# Side-chain changes in a nanobody designed against a YdhG-like protein

The starting design was a 124-residue nanobody modeled against a mostly helical face of its target, a YdhG-like domain-containing protein from Demequina.

Target sequence: MTHEEVERWMGHYDNPMKDVVQRIRQIILASDDRIEETIKWSTPTFTYKGNLASFFPKSTHHATLMFHEGALIPGTFRHLEGSGKEGRAMKIVSIAEAEERRDEINAIVQAWIAWKDGASTAS

Starting design: QVQLQESGGGLVQAGGSLRLSCTTSGRTEMIFYMSWFRQAPGEEREFVGAILVMKGQTYYADSVKGRFTISRDNAKNTFYLQMNSLKTEDTAVYYCAASMRNNGSVTIPMKYYWGQGTQVTVSS

A model of the two together, with the target as the first chain:
């Protein structure tokens, strides 16, 4: 449920997108130290007062970050894709693209934290 | 505001070791994440490793895992990159980069605060 579990999962992850997944993971962790990482649904999952995002591990042509409540996060996020009521995805094909998305990923993380802190006090 | 300065670079033979330092000053208490990057001529900047300051958790690129270690000396406001079993492909300018909190509201710090870099050259 911790850093060690994610490290073990990464050690066994055999996928051409592994380096991109690792870079996205580092970007998320560098955004705010209140974000925790764990394994849920057999994949790395980032949490803060709920499930922020998980990797979809099967894709071989892009790293896919699934935001379980992405449609509900306050703000406008150009590269969140999808049309469902709650879930959104961000697809990244390279280390260079992960770096291009750094500011948007940081913005999503901060909006999530602010939203969950406000929702926590409102409930 | 934080200032970062790398030191400890130099020439070393393959198989050797070198320790880089990243000395921090200014509002160093606001640093929550310290990263090391490197850049070889004609290449893009490459992530090497990082430390979450309060948790002590460390992260490494696969290319350096098991050979490089990040540590911190709280008393000296200094972060270290211990590089062992050096290879010629480790030749690069090495940078430290900090992510900082501000005043309980992380106004999106869209960029790292960077040092000036220190050259590491590994000869065969």
């Amino acid at each position: 449920m911790t850093h060690e579990e994610v490290e073990r999962w990464m050690g066994h992850y055999d996928n051409p997108m592994k380096d991109v997944v690792q870079r996205i993971r580092q970007i998320i962790l560098a955004s705010d130290d209140r974000i925790e990482e764990t394994i849920k649904w057999s994949t790395p999952t980032f949490t803060y007062k709920g499930n922020l995002a998980s990797f979809f591990p099967k894709s071989t042509h892009h790293a896919t970050l699934m935001f379980h409540e992405g449609a509900l996060i306050p703000g406008t996020f150009r590269h969140l894709e999808g049309s469902g009521k709650e879930g959104r995805a961000m697809k990244i094909v390279s280390i260079a693209e992960a770096e291009e998305r750094r500011d948007e990923i940081n913005a999503i993380v901060q909006a999530w934290i602010a939203w969950k802190d406000g929702a926590s006090t409102a409930s | 505001q934080v200032q970062l300065q790398e030191s400890g670079g130099g020439l070393v033979q393959a198989g050797g070791s070198l320790r880089l330092s990243c000395t921090t000053s200014g509002r160093t208490e606001m640093i929550f994440y310290m990263s090391w990057f490197r850049q070889a001529p004609g290449e893009e900047r490459e992530f090497v490793g990082a430390i979450l300051v309060m948790k002590g958790q460390t992260y490494y690129a696969d290319s350096v895992k098991g050979r490089f270690t990040i540590s911190r000396d709280n008393a000296k406001n200094t972060f270290y990159l211990q590089m062992n079993s050096l290879k010629t492909e480790d030749t690069a300018v090495y940078y430290c980069a900090a992510s900082m909190r501000n005043n309980g509201s992380v106004t999106i710090p869209m960029k790292y605060y960077w040092g000036q870099g220190t050259q590491v050259t590994v000869s065969s």

Residues are numbered sequentially along each chain, not by an antibody scheme. In the binder's CDR1 loop, F32 lay against target residues A30 to D33, where a helix ends. In CDR2, Y59 rested on the target's H3, R25, Q26 and L29, while Y112 in CDR3 met target R102. Framework residues added packing and salt bridges.

All structures and binding effects here were computed, and none was tested experimentally. Each candidate was made from, and compared with, the best design so far, called the parent sequence.

## 1. N103R, V106G and Y112D

In CDR3, N103 had no steady partner, V106 touched target Q110, and Y112 packed against and hydrogen-bonded to target R102. Together, the changes seemed to hurt predicted binding and were dropped. The candidate could not be placed reliably, so lost packing was only a possible cause.

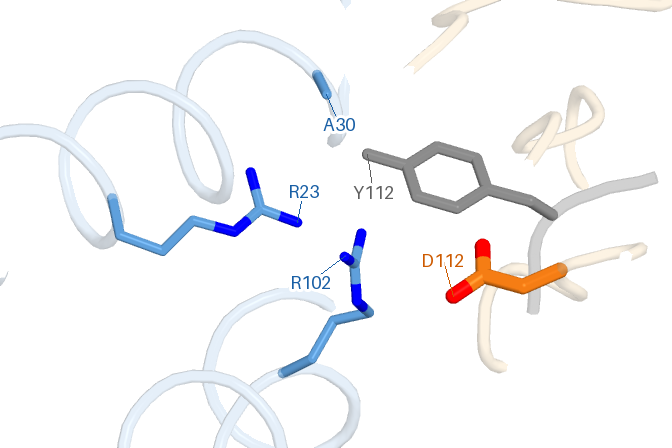
Y112D near target R23, A30 and R102, with the old side chain gray, the new one orange and target residues blue. Only one of the repeated predictions is pictured each time, with dashes for its possible hydrogen bonds; the text follows the consensus of the predictions, so the two can differ.

## 2. K55N

K55 in CDR2 formed a salt bridge with target E36 and hydrogen bonds to the target backbone at D33 and I35. The variant was predicted to bind far less strongly than the parent sequence. Its placement was uncertain, but the shorter, neutral asparagine probably could not replace those links.

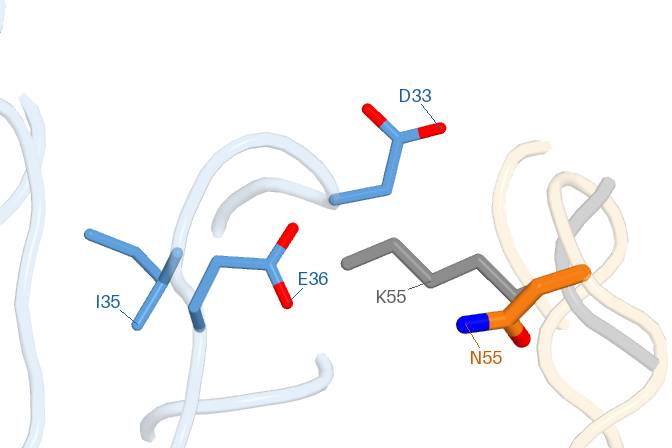
K55N overlaid on the parent's pose, with target D33, I35 and E36.

## 3. F32M

The binder's F32 covered target A30, S31, D32 and D33. The methionine variant showed greatly reduced binding in the model. No dependable arrangement emerged, though a flexible chain may cover this stretch less well than a flat ring.

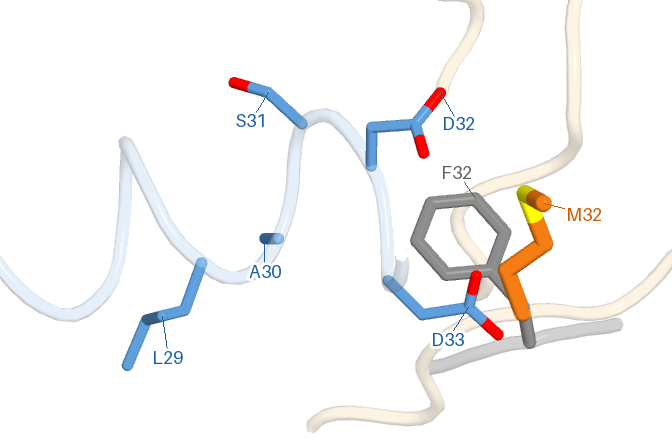
F32M beside target residues L29 to D33.

## 4. M54K

M54 in CDR2 only grazed target D33. Swapping in lysine left the nanobody a stronger predicted binder, and this candidate became the parent sequence.

The lysine also only grazed D33. Binder Y112 moved its hydrogen bond from target R102 to R23, and binder K55 lost its bond to target I35. A positive charge near an acidic loop may have helped, but the contacts did not clearly explain the gain.

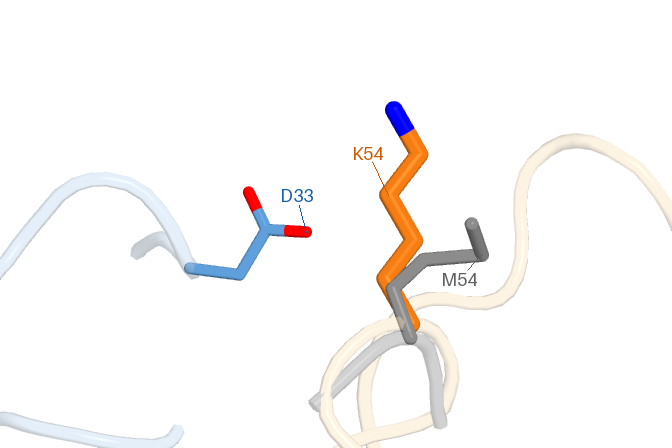
M54K beside target D33.

## 5. F32K

This change put lysine in place of the binder ring lying on target A30 to D33. The computed verdict was much weaker binding. The complex was poorly defined, but the result suggested that a charge complementary to the target's aspartates could not substitute for the ring.

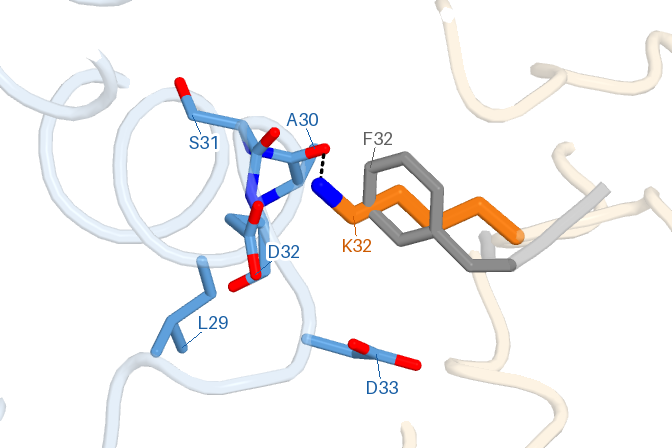
F32K beside target residues L29 to D33.

## 6. F32W, Q57S and M110N

Binder F32 touched target A30 to D33, while Q57 in CDR2 met target H3 and M110 in CDR3 met target S31. Predicted binding was judged far worse than that of the parent sequence, and no trustworthy pose was found. Tryptophan may have been too bulky, but its effect was not isolated.

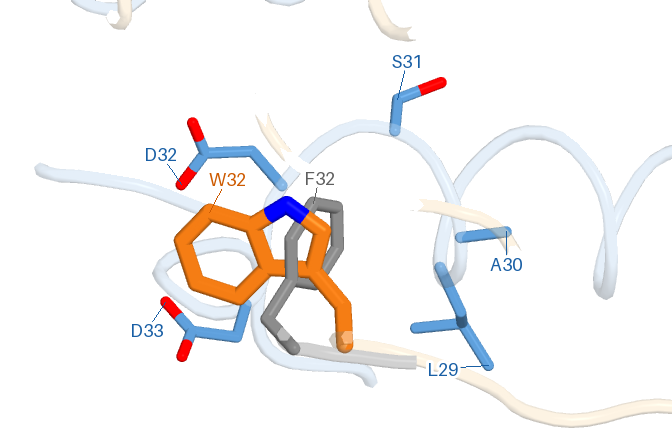
F32W beside target residues L29 to D33.

## 7. Y33M, Y59W and M110K

Y33 in CDR1 rested on target L29 and A30. Binder Y59 touched target H3, R25 and L29, hydrogen-bonding to H3, and binder M110 met target S31. The changes appeared to hurt modeled binding and were not kept.

The nanobody shifted, gaining contacts with target Q26. Its W59, however, lost target R25 and the bond to H3, and its K110 found no lasting partner. Those losses may have outweighed the gains.

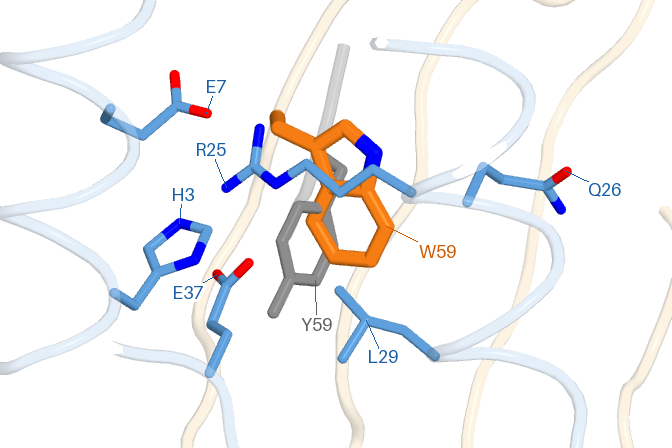
Y59W among target H3, R25, Q26 and L29.

## 8. M30G, Y33F and M110P

M30 in CDR1 had no consistent contact, binder Y33 lay on target L29 and A30, and binder M110 touched target S31. This candidate was predicted to bind more strongly than the parent sequence and replaced it, carrying M54K along.

Binder G30 stayed out of contact, F33 kept the tyrosine's partners, and P110 met target Q110. Binder S35 and the R45 backbone gained hydrogen bonds to target Q26 and R23, respectively, while binder Y112 lost its bond to R23. Proline may have steadied CDR3, although no single change could be credited.

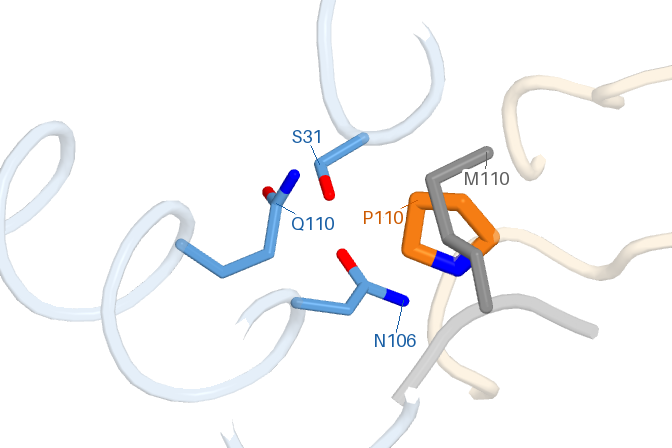
M110P with target S31, N106 and Q110.

## 9. Y112D

Binder Y112 now hydrogen-bonded to target Q26 and leaned on target R102. The aspartate variant showed sharply reduced predicted binding.

It formed a salt bridge with R102, but the bond to Q26 disappeared, as did those from binder R45 and S99 to target R23 and A30. An exposed charge pair probably could not repay the loss of tyrosine's reach and packing.

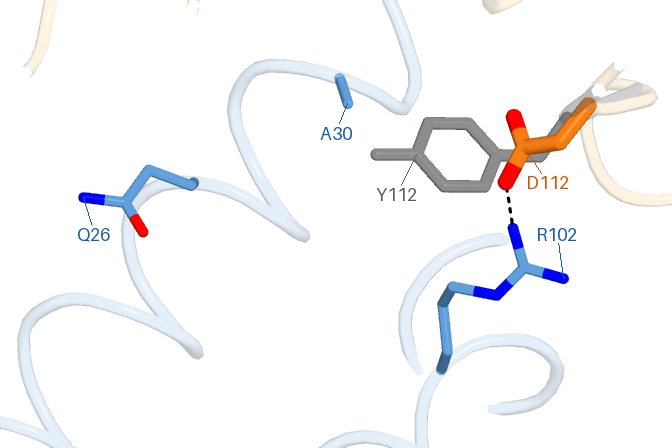
Y112D with target Q26, A30 and R102.

## 10. F32A

Alanine trimmed the binder side chain covering target A30 to D33 down to a methyl group. The swap left a far weaker predicted binder with no settled position, plausibly because so much packing surface was gone.

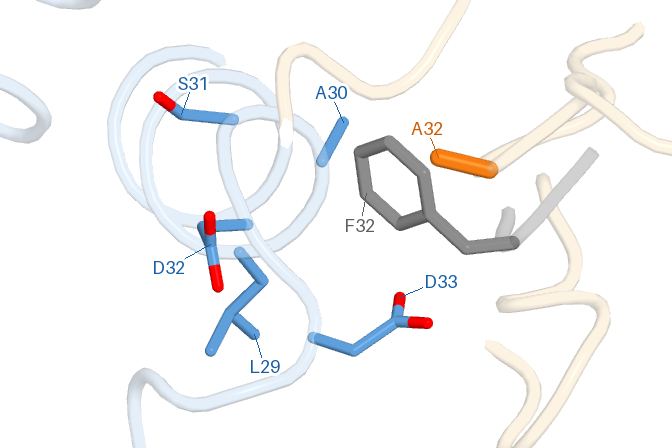
F32A beside target residues L29 to D33.

## 11. Y112G

Glycine removed the binder side chain that spanned target Q26 and R102. The modeled verdict was greatly reduced binding. The pose was unreliable, but as with aspartate, losing the ring and its hydrogen bond was a likely cause.

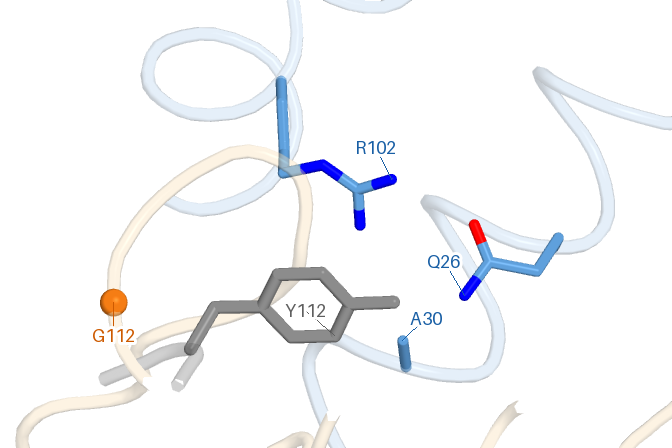
Y112G overlaid on the parent's pose, with target Q26, A30 and R102.

## 12. F33W, L52H and R101H

Binder F33 touched target L29 and A30. L52 in CDR2 lay against target D33, with which R101 in CDR3 formed a salt bridge. Computed binding was judged far worse, and the model gave no convincing complex. Crowding by tryptophan or the loss of arginine's charge could each have contributed.

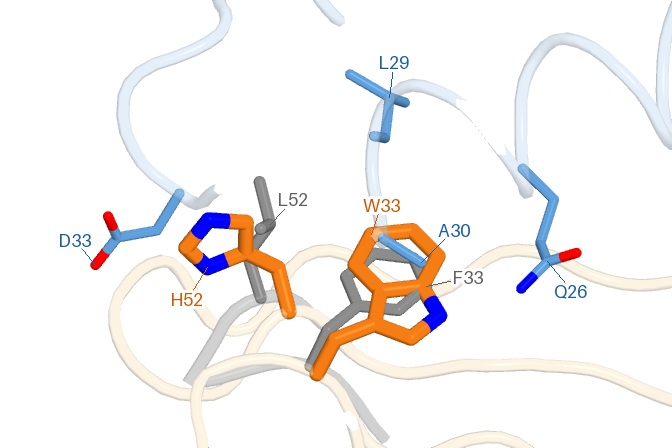
F33W and L52H with target Q26, L29, A30 and D33.

## 13. Y59S

Binder Y59 rested on target H3, R25 and L29. Serine seemed to hurt predicted binding severely. Its contacts could not be assigned, but keeping a hydroxyl was apparently no substitute for keeping the ring.

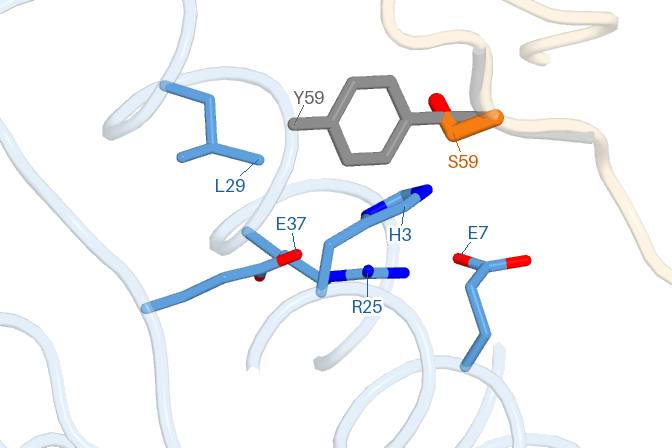
Y59S overlaid on the parent's pose, with target H3, R25 and L29.

## 14. F32Y

This change added a hydroxyl to the binder ring on target A30 to D33. The variant was expected to bind far less strongly than the parent sequence.

Tyrosine kept the packing and hydrogen-bonded to the target backbone at A30 and S31. However, binder S99 lost its hold on target A30, and binder R45 its bond to target R23. The hydroxyl may have displaced better interactions than it made.

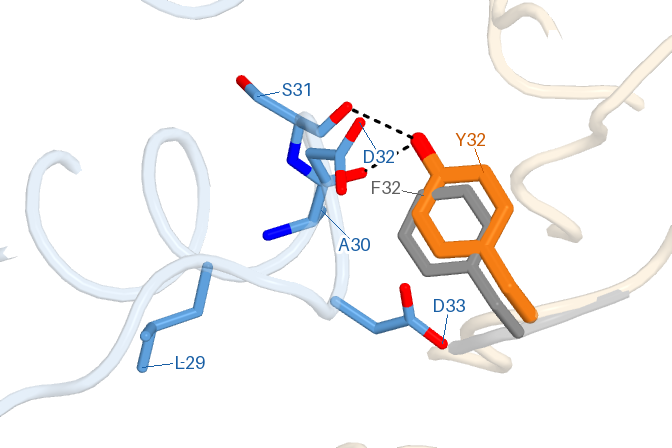
F32Y beside target residues L29 to D33.

## 15. F33Y, Q57T and Y112D

Binder F33 touched target L29 and A30, Q57 met target H3, and Y112 engaged target Q26 and R102. The candidate showed much poorer predicted binding and could not be positioned with confidence. Y112D had been very costly alone and may have sufficed to explain this.

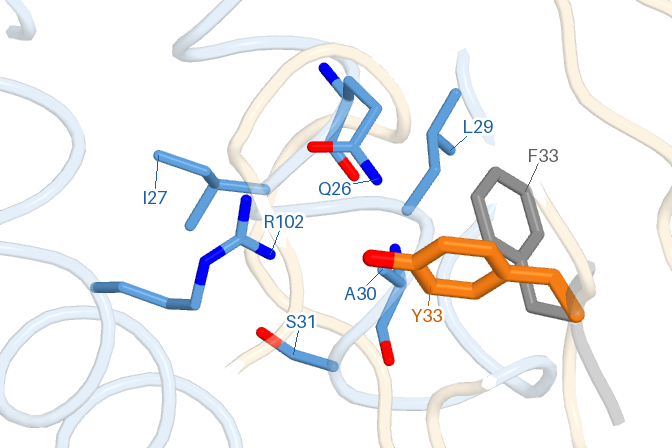
F33Y overlaid on the parent's pose, with target Q26, L29 and A30.

## 16. K54R, Q57S and K111Y

Binder K54 brushed target D33, Q57 lay against target H3, and K111 in CDR3 had no stable contact. Making these swaps left a much weaker predicted binder. Without a reliable structure, the loss went unexplained.

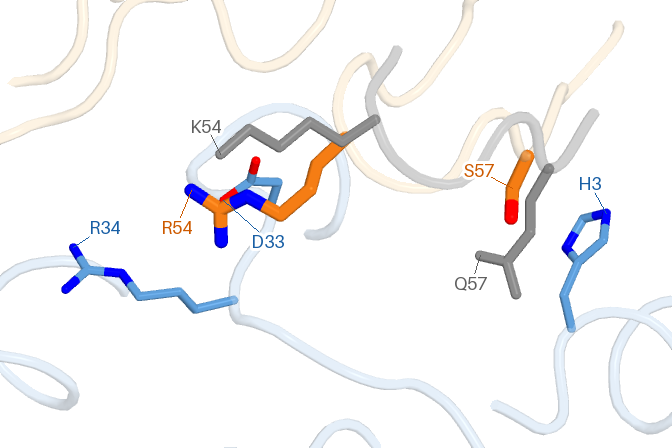
Q57S and K54R with target H3, D33 and R34.

## 17. Y59F

This change removed the hydroxyl from the binder ring on target H3, R25 and L29. The computed verdict was greatly improved binding, and the change was kept.

Phenylalanine retained those partners and added target E7 and Q22. CDR3 contacts rearranged, and binder K55 lost its salt bridge to target E36. With no hydroxyl to accommodate, the ring probably settled more snugly against the helices.

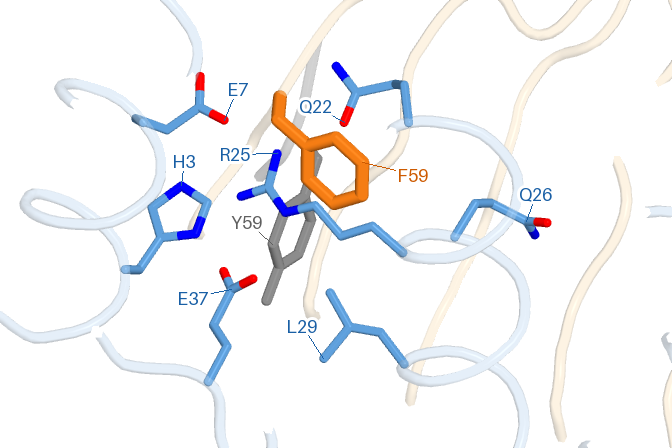
Y59F among target H3, E7, Q22, R25 and L29.

## The final design and what the target wants

Candidate 17 was the best overall, with far better predicted binding than the start. It carried M30G, Y33F, M54K, Y59F and M110P.

Final design: QVQLQESGGGLVQAGGSLRLSCTTSGRTEGIFFMSWFRQAPGEEREFVGAILVKKGQTFYADSVKGRFTISRDNAKNTFYLQMNSLKTEDTAVYYCAASMRNNGSVTIPPKYYWGQGTQVTVSS

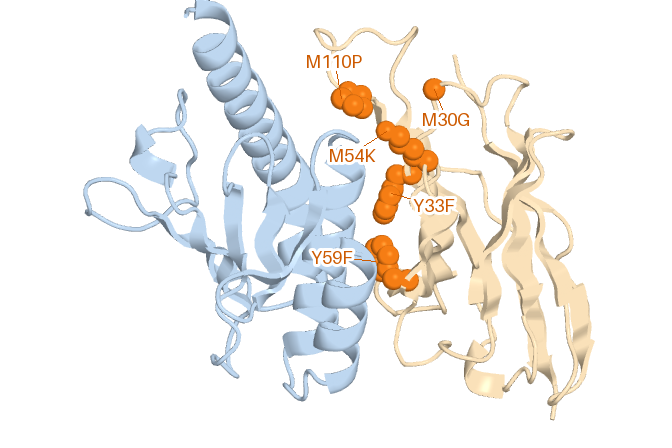
The final complex, with the target pale blue, the binder pale orange and side chains differing from the start as orange spheres.

The predictions favored an interface carried by aromatic binder residues: phenylalanine at 32 over target A30 to D33, phenylalanine at 59 against the helices bearing target H3 and L29, and tyrosine at 112 between target Q26 and R102. Binder F33, F37 and F47 added packing around target Q26.

Complementary charges accompanied these rings, with binder D62, K65 and R101 paired with target K18, E7 and D32/D33, respectively, although none was tested alone. Lysine was preferred to methionine at binder position 54, and to asparagine at 55, even though the latter's salt bridge was eventually lost. Binder G30, F33 and P110 were supported only as a group.

The predictions argued against removing the ring at binder positions 32, 59 or 112, even in exchange for a salt bridge, and against a ring hydroxyl at 32 or 59. Tryptophan at 32, 33 or 59 appeared only in combinations, all of which fared worse.